User: The target is putative pterin-4-alpha-carbinolamine dehydratase, from Bacteria.
Target sequence: MLLTEDKIKSALLQLNNWKLLDNRIEKKFVFTDFLESIQFINAVATIAETMQHHPEWSNVYNKVTVTLTTHDAGGITQKDITLAEKMDEIENSI
The binder is a nanobody, and residues are numbered straight along each chain.
Starting binder: QVQLQESGGGLVQPGGSLRLSCAASGLTAFILLMGWFRQAPGKEREFVAMINLVEDSTDYADSVKGRFTISRDNGKNTVYLQMDSLKPEDTAVYYCAASETIDSTSFRSQSDLSWGQGTQVTVSS

The predicted pose of the binder on its target:
Amino acid sequence: MLLTEDKIKSALLQLNNWKLLDNRIEKKFVFTDFLESIQFINAVATIAETMQHHPEWSNVYNKVTVTLTTHDAGGITQKDITLAEKMDEIENSI
Amino acid sequence: QVQLQESGGGLVQPGGSLRLSCAASGLTAFILLMGWFRQAPGKEREFVAMINLVEDSTDYADSVKGRFTISRDNGKNTVYLQMDSLKPEDTAVYYCAASETIDSTSFRSQSDLSWGQGTQVTVSS
Repeated sequence: MLLTEDKIKSALLQLNNWKLLDNRIEKKFVFTDFLESIQFINAVATIAETMQHHPEWSNVYNKVTVTLTTHDAGGITQKDITLAEKMDEIENSI
Repeated sequence: QVQLQESGGGLVQPGGSLRLSCAASGLTAFILLMGWFRQAPGKEREFVAMINLVEDSTDYADSVKGRFTISRDNGKNTVYLQMDSLKPEDTAVYYCAASETIDSTSFRSQSDLSWGQGTQVTVSS
């Protein structure tokens, strides 16, 4: 179920440095080195696969750019917010 | 490992209300389901309520529907069980549980769950 703009903005206040872009939320993660960025990717991949909800992302050296949206819904759902929360938790543990 | 800490239990009169809290700590990023079970003296531990953190969907045992409400804080790994219209048969130790899967059937059957230590709820005159 698509989230309203107000619910999305409220959720973003609880997230760390995610921004709303059209029907997506985006964050660029910056790590110390390449291996930390891969560690982040691997931990998130486990969660994403269990959720059956996968991010659009790219990795250049120590940077991982993540875009979240729910294609079947045509916008942002709770799945996107939850995965963003888990990504922030993983970032804080590295 | 995940640690679960319940709070909010106590003694209440029939018809009263209590709110239980469960805070998760440790490896919380992998938690996708959280919920509550209870065990009355001489009985098996039974499912009470569950929240799916992925979709914010909830599920309840028939015996508590309409009286109990499970909820959670956004951005936090804390869940609540609001218990209204309490009855003597609700007397039990209430346990918080967490799962790294989204399989509600496995959760209800208590497969591979992390558990809290429990909090006593007593409903008595």
No laboratory measurement stands behind the structures or binding outcomes discussed here; all of them are computed.

I'm planning to introduce I31V + S57D + E100R. Ile31, in CDR1, makes a backbone hydrogen bond to target Lys86. Ser57, in CDR2, has no steady target contact, and Glu100, in CDR3, only grazes target Thr50. What happens to binding?

Expert: Binding is predicted to increase, so all three changes go into the reference. Val31 keeps the backbone bond to Lys86, Asp57 still has no steady contact, and Arg100 still just grazes Thr50. The contacts don't explain the gain, and it can't be assigned to any one change.

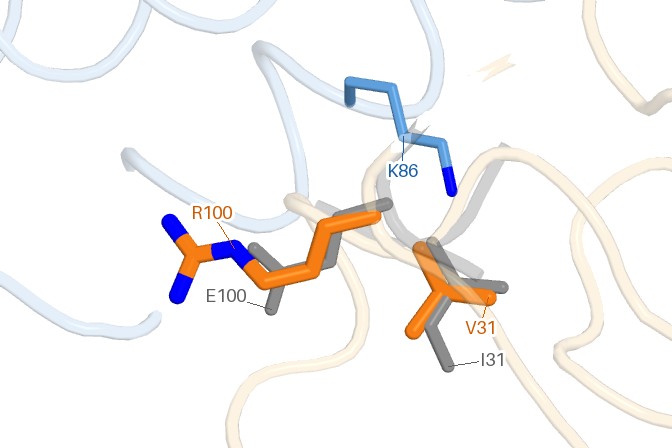
Close-up of I31V + E100R near target Lys86, with old side chains in gray, new ones in orange and the target in blue. Here and below, any dashes link polar atoms that lie close in one sampled model; a bond that most other predictions lack is treated as absent in the text.

User: Does A29K + F30S + L32F help or hurt? All three sit in CDR1. Ala29 makes a backbone hydrogen bond to target Glu89 and touches Glu89 and Ile90, Phe30 rests against Ile47, and Leu32 meets Thr50 and Met51.

Expert: It hurts, by a large predicted margin, and the reference stands. The model finds no reliable arrangement for the new residues, so there are no contacts to compare. One likely factor is F30S, which swaps a large apolar ring for a small polar group beside Ile47, but the three changes aren't separated.

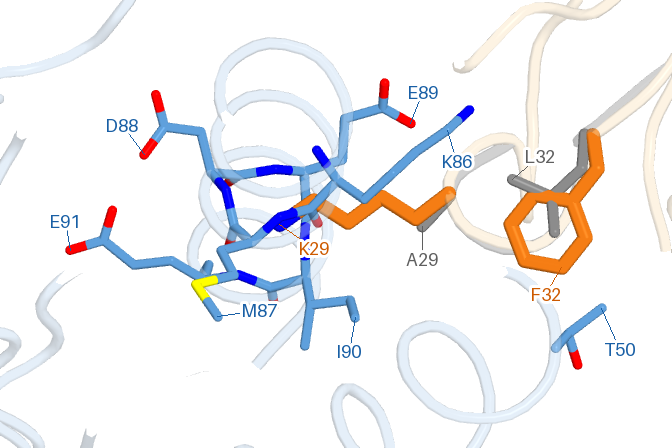
A29K and L32F laid onto the earlier design's pose, with target Thr50, Lys86, Glu89 and Ile90 among the residues drawn.

User: Is L53Y + V54G + D56S a gain-of-affinity substitution? In CDR2, Leu53 makes a backbone hydrogen bond to target Thr82, Val54 lies against Met51, and Asp56 lies against Gln78.

Expert: No, it is predicted to reduce affinity sharply, and the reference is unchanged. Again the placement is too uncertain to read. Gly54 has no side chain to offer Met51, which may contribute, though the step can't single it out.

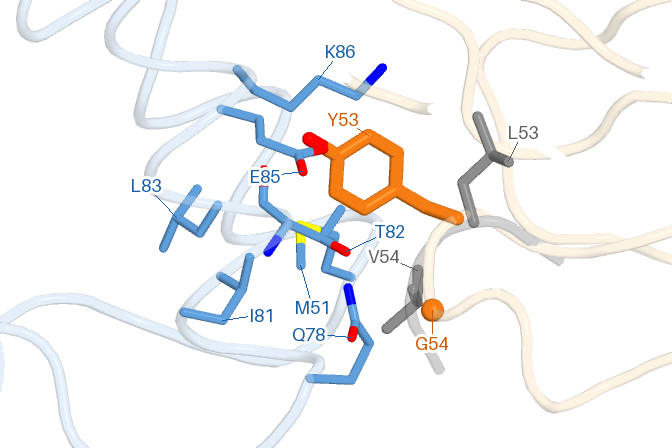
L53Y and V54G laid onto the earlier design's pose, near target Met51, Gln78 and Thr82.

User: State how V54A alters the interaction between the binder and the target. Val54, in CDR2, rests on target Met51.

Expert: The interaction is predicted to be enhanced, and Ala54 joins the reference. The smaller residue still meets Met51, and its backbone now hydrogen-bonds with the backbone of Lys79. That extra bond is a plausible reason for the gain, since this is the only change.

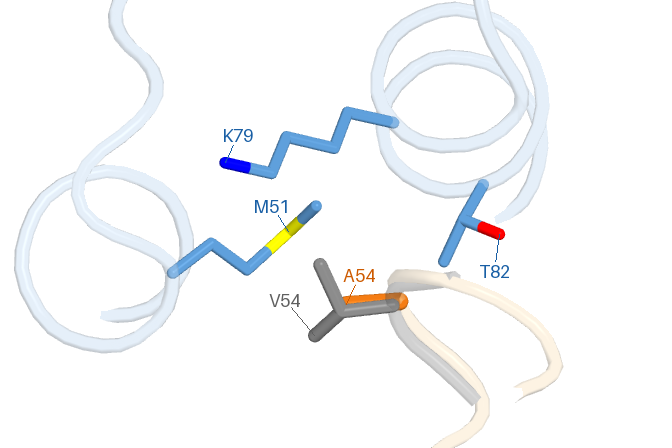
Close-up of V54A with target Met51, Lys79 and Thr82.

User: I'm planning to introduce T28K + F30M + I102Y. Thr28, in CDR1, makes a backbone hydrogen bond to target Lys86 and another hydrogen bond to Glu89. Phe30, also in CDR1, covers Thr46, Ile47 and Ile90. Ile102, in CDR3, lightly touches Thr50 and Met51. What happens to binding?

Expert: Binding is predicted to decrease greatly, so the reference stays put. No trustworthy pose emerges for the three new side chains. F30M gives up an aromatic ring in an apolar area, a possible cost, but the blame can't be divided.

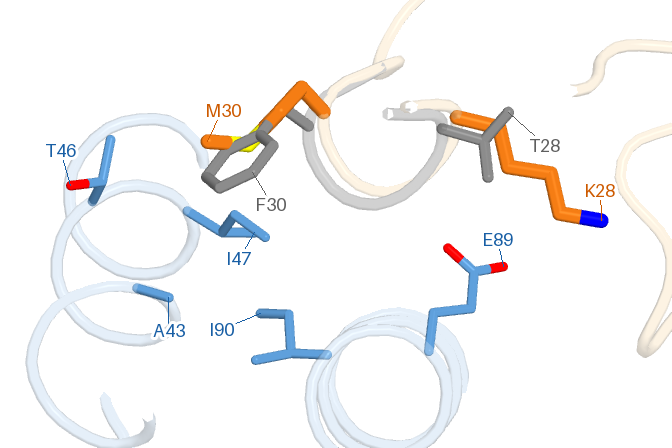
Close-up of T28K + F30M with target Thr46, Ile47, Glu89 and Ile90.

User: Does T28K + F30M + L53Y help or hurt? Thr28 and Phe30 have the contacts just described, and Leu53, in CDR2, makes a backbone hydrogen bond to target Thr82.

Expert: It hurts, with another large predicted loss, and nothing is carried forward. The modelled interface is once more unreliable. T28K + F30M is common to this step and the previous one, so that pair may be the problem, but it is never tested without a third change.

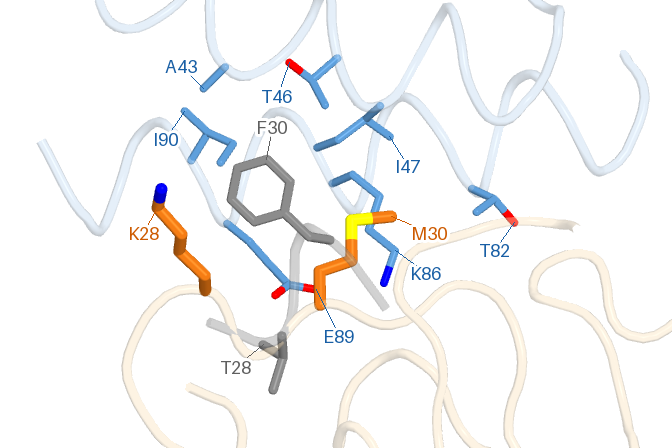
T28K + F30M laid onto the earlier design's pose, near target Ile47, Thr82, Lys86, Glu89 and Ile90.

User: Is L32M a gain-of-affinity substitution? Leu32, in CDR1, sits against target Thr50 and Met51.

Expert: No, it is predicted to reduce affinity, and Leu32 stays. Met32 actually touches more of the target: Ile47, Thr50, Met51 and Lys86. Ala29 also gains a backbone hydrogen bond to Lys86. These contacts don't explain the loss; a longer contact list is not always a better predicted binder.

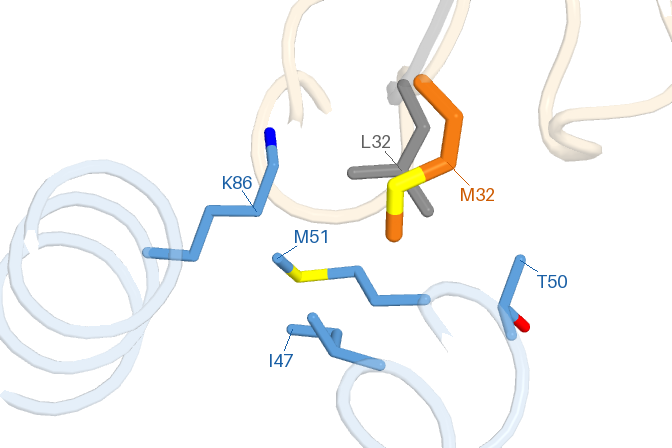
Close-up of L32M with target Ile47, Thr50, Met51 and Lys86.

User: State how D56S alters the interaction between the binder and the target. Asp56, in CDR2, lies against target Gln78.

Expert: The interaction is predicted to be diminished, so Asp56 remains in the reference. Ser56 makes only slight contact with Gln78. The likely reason is size: serine's shorter side chain covers less of the glutamine.

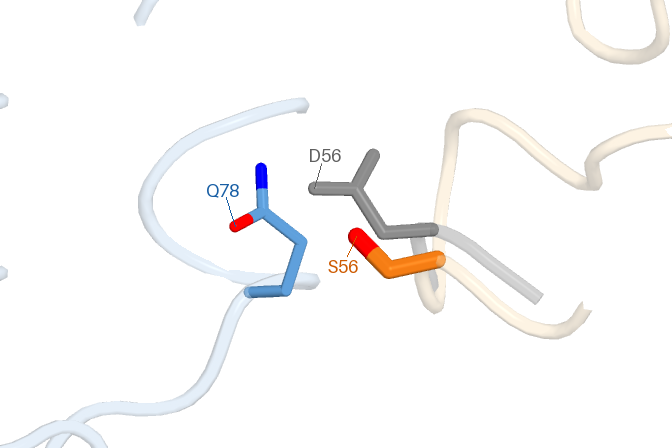
Close-up of D56S with target Gln78.

User: I'm planning to introduce I102P. Ile102, in CDR3, lightly touches target Thr50 and Met51. What happens to binding?

Expert: Binding is predicted to decrease, and Ile102 is kept. Pro102 still brushes Thr50 but loses Met51, while neighboring Thr101 now rests on Thr50. Losing apolar contact with Met51 may outweigh that gain.

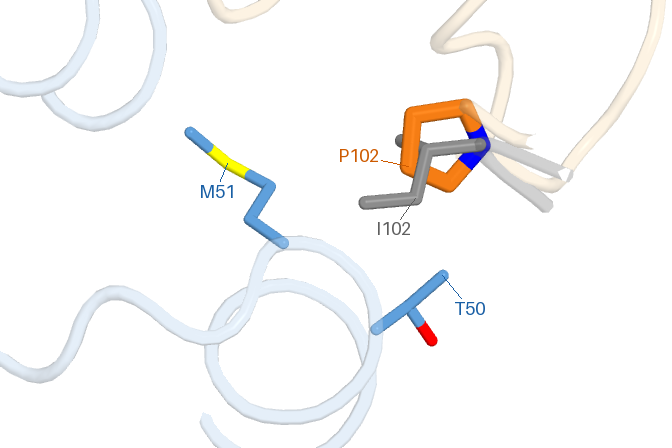
Close-up of I102P with target Thr50 and Met51.

User: Does T28I + V31I + T101I help or hurt? In CDR1, Thr28 makes a backbone hydrogen bond to target Lys86 and a hydrogen bond to Glu89, and Val31 makes a backbone bond to Lys86. Thr101, in CDR3, grazes Thr50.

Expert: It hurts, and the predicted loss is large; the reference is kept. Both backbone bonds to Lys86 survive, and Ile101 still grazes Thr50. Ile28, however, only rests against Glu89, and Ala29 loses its backbone bond there. An apolar side chain can't replace threonine's hydrogen bonding, a likely part of the loss in this combined step.

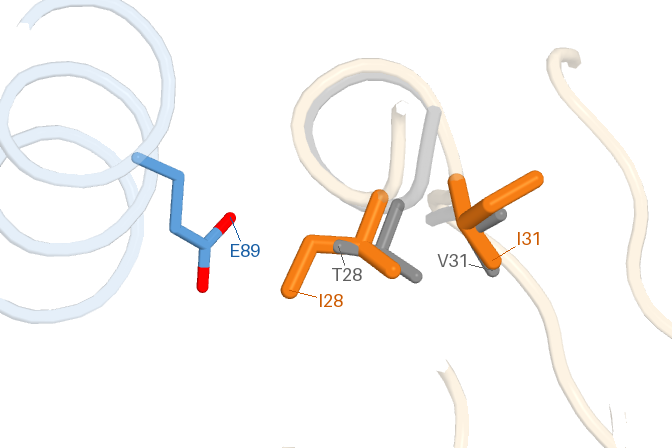
Close-up of T28I + V31I with target Glu89.

User: Is A29W + F30M + E55D a gain-of-affinity substitution? Ala29, in CDR1, has a backbone hydrogen bond to target Glu89 and touches Glu89 and Ile90. Phe30 covers Thr46, Ile47 and Ile90. Glu55, in CDR2, lies along Lys79.

Expert: No, affinity is predicted to fall a long way, and the reference holds. Trp29 keeps the backbone bond and adds contact with Ile47, and Asp55 still meets Lys79. Met30 is left with a faint touch on Ile47. The lost apolar cover from Phe30 is a reasonable suspect, not an isolated cause.

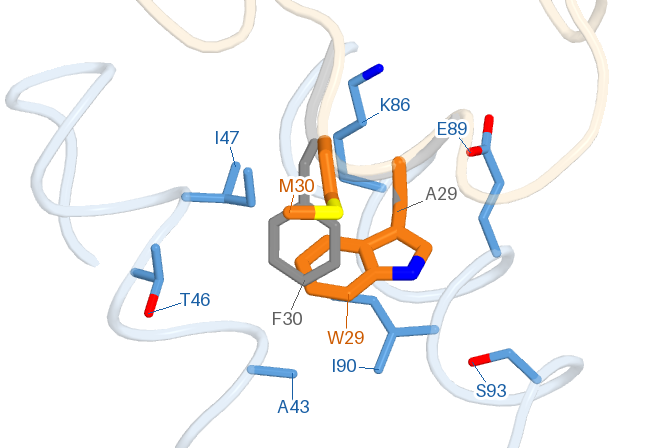
Close-up of A29W + F30M with target Thr46, Ile47, Glu89 and Ile90.

User: State how T28R + A54G + E55G alters the interaction between the binder and the target. Thr28 bonds to target Lys86 through its backbone and also hydrogen-bonds to Glu89. In CDR2, Ala54 touches Met51 and shares a backbone-to-backbone bond with Lys79, and Glu55 lies along Lys79.

Expert: The interaction is predicted to be greatly diminished, and none of the changes is kept. The new interface can't be modelled with confidence. E55G removes a negative charge beside a positive lysine, which probably doesn't help, but its share is unknown.

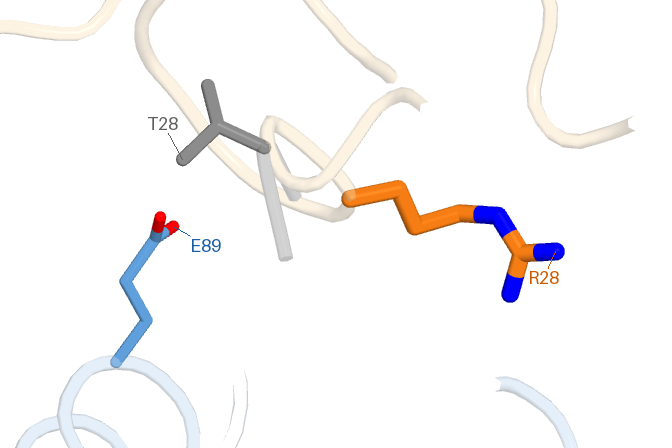
T28R laid onto the earlier design's pose, near target Glu89.

User: I'm planning to introduce L33M. Leu33, in CDR1, has no steady contact with the target. What happens to binding?

Expert: Binding is predicted to stay about where it is, so the reference keeps Leu33. Met33 doesn't reach the target either, though Ile102 now rests on Met51. One apolar residue replaces another away from the contact surface, which fits the small effect.

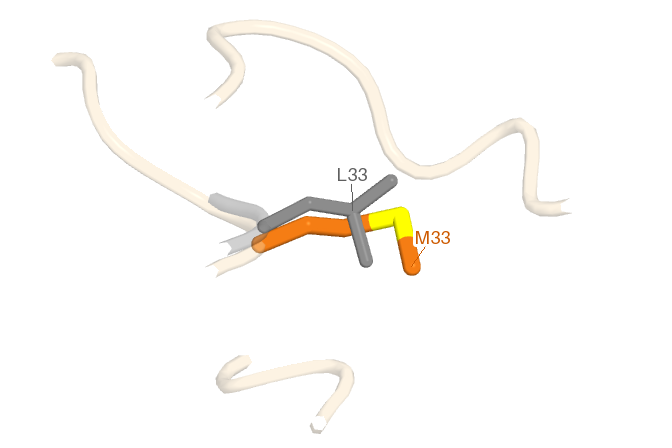
Close-up of L33M, with no target residue close enough to be drawn.

User: Does F30N + V31F + I102N help or hurt? Phe30 covers target Thr46, Ile47 and Ile90, Val31 makes a backbone hydrogen bond to Lys86, and Ile102 lightly touches Thr50 and Met51.

Expert: It hurts badly, according to the prediction, and the reference is untouched. The model can't place the new residues dependably. F30N and I102N both put polar side chains where apolar ones met the target, a likely mismatch, with V31F as a further unknown.

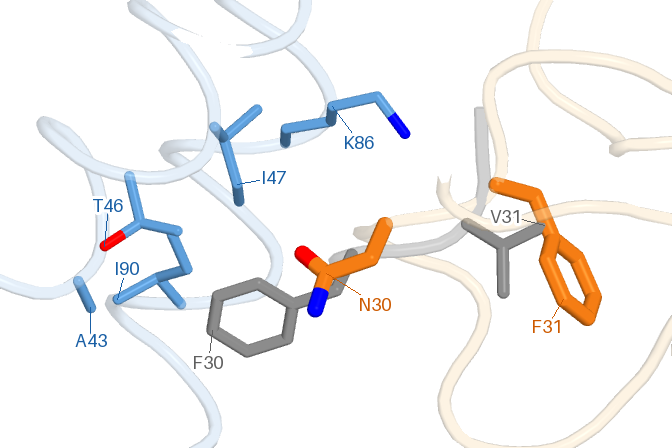
Close-up of F30N + V31F with target Thr46, Ile47, Lys86 and Ile90.

User: Is T101W a gain-of-affinity substitution? Thr101, in CDR3, just grazes target Thr50.

Expert: No, it is predicted to reduce affinity, so Thr101 stays. Trp101 also does no more than graze Thr50. The much larger side chain gains no listed contact, so its bulk may be a cost without a return.

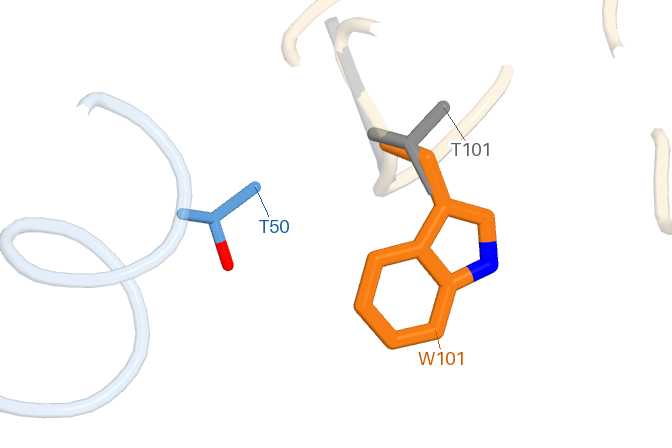
Close-up of T101W with target Thr50.

User: State how L32F + R100E + I102L alters the interaction between the binder and the target. Leu32 meets target Thr50 and Met51, Arg100 grazes Thr50, and Ile102 lightly touches Thr50 and Met51.

Expert: The interaction is predicted to be much diminished, and the reference carries on as before. Phe32 reaches Ile47, Thr50, Met51 and Lys86, while Glu100 and Leu102 keep their light touches. Elsewhere, Thr28 loses its backbone bond to Lys86 and Ala54 loses its bond with Lys79. Those losses may outweigh the ring's wider contact, whichever change causes them.

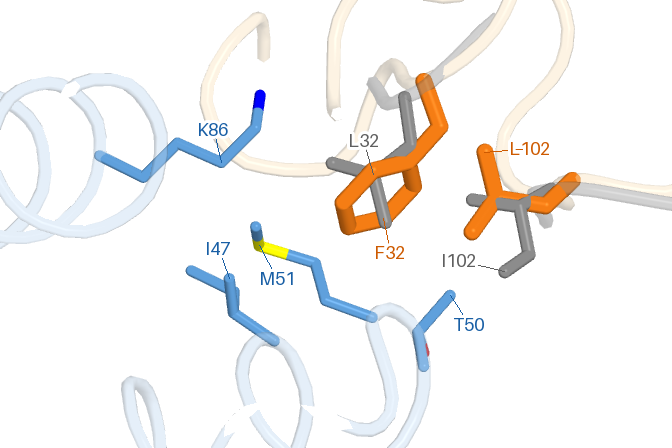
Close-up of L32F + I102L with target Ile47, Thr50, Met51 and Lys86.

User: I'm planning to introduce A54V + D56L + I102P. Ala54 touches target Met51 and shares a backbone-to-backbone bond with Lys79, Asp56 lies against Gln78, and Ile102 lightly touches Thr50 and Met51. What happens to binding?

Expert: Binding is predicted to increase, and all three changes enter the reference. Val54 touches Met51 and Lys79 and makes a backbone hydrogen bond to Thr82 in place of the one with Lys79. Leu56 still covers Gln78, and Pro102 grazes Thr50. The broader apolar contact in CDR2 may be what helps. I102P alone was predicted to hurt, so it is the less likely source, but its effect could differ in this company.

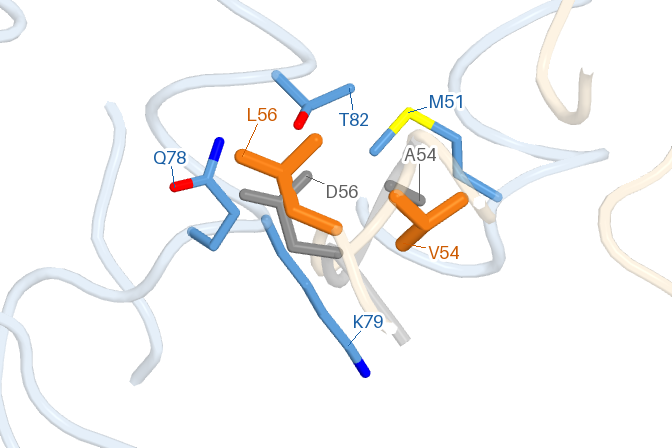
Close-up of A54V + D56L with target Met51, Gln78, Lys79 and Thr82.

User: Which design is the best overall, and what does this target want from a binder?

Expert: The latest reference is the best, with a large predicted improvement over the start. It carries I31V, D56L, S57D, E100R and I102P, and position 54 is back to its original Val.
Final binder: QVQLQESGGGLVQPGGSLRLSCAASGLTAFVLLMGWFRQAPGKEREFVAMINLVELDTDYADSVKGRFTISRDNGKNTVYLQMDSLKPEDTAVYYCAASRTPDSTSFRSQSDLSWGQGTQVTVSS

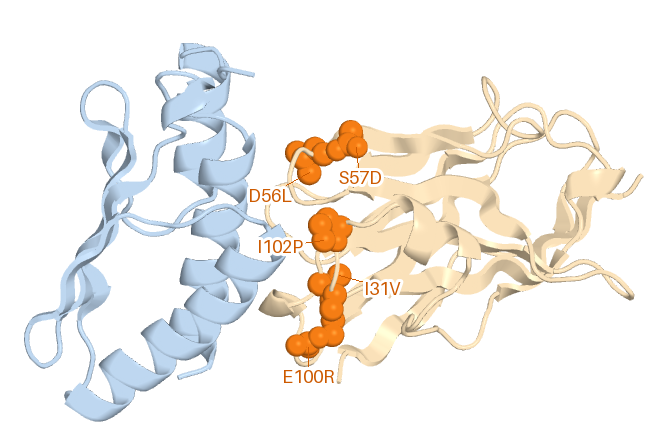
The whole final complex, with the target pale blue, the binder pale orange and the side chains that differ from the start shown as orange spheres.

The predictions favor CDR1 and CDR2 working together on the target's helices, with CDR3 in a lighter role.

In CDR1, Phe30 lies over Ala43, Thr46, Ile47 and Ile90. Every step that replaces it, with Ser, Met or Asn, is predicted to do far worse, always alongside other changes, so a large aromatic is the safer choice. Leu32 suits Thr50 and Met51: Met alone is predicted to be worse, and Phe appears only in losing combinations. Thr28 is best kept for its hydrogen bonds to Lys86 and Glu89, though Lys, Ile and Arg were never tried there alone. Position 31 needs its backbone bond to Lys86, and Val serves well.

In CDR2, position 54 wants a small or medium apolar side chain against Met51. Ala and Val both appear in improved designs, Gly only in failed ones. Position 56 should cover Gln78: Ser is predicted to be too little, while Leu belongs to the best design. Glu55 suits Lys79, and Leu53 is worth keeping for its backbone bond to Thr82, though neither was tested alone. In the framework, Arg72 forms a salt bridge with Glu85 that is worth preserving.

In CDR3, the predictions advise against Trp at 101. Pro at 102 depends on context, losing alone but present in the best design. Arg100 arrives in an improved combination, and its reversal to Glu falls in a losing one, which is suggestive but not proof.

Above all, avoid polar replacements on the apolar patch, and don't judge a change by its number of contacts alone.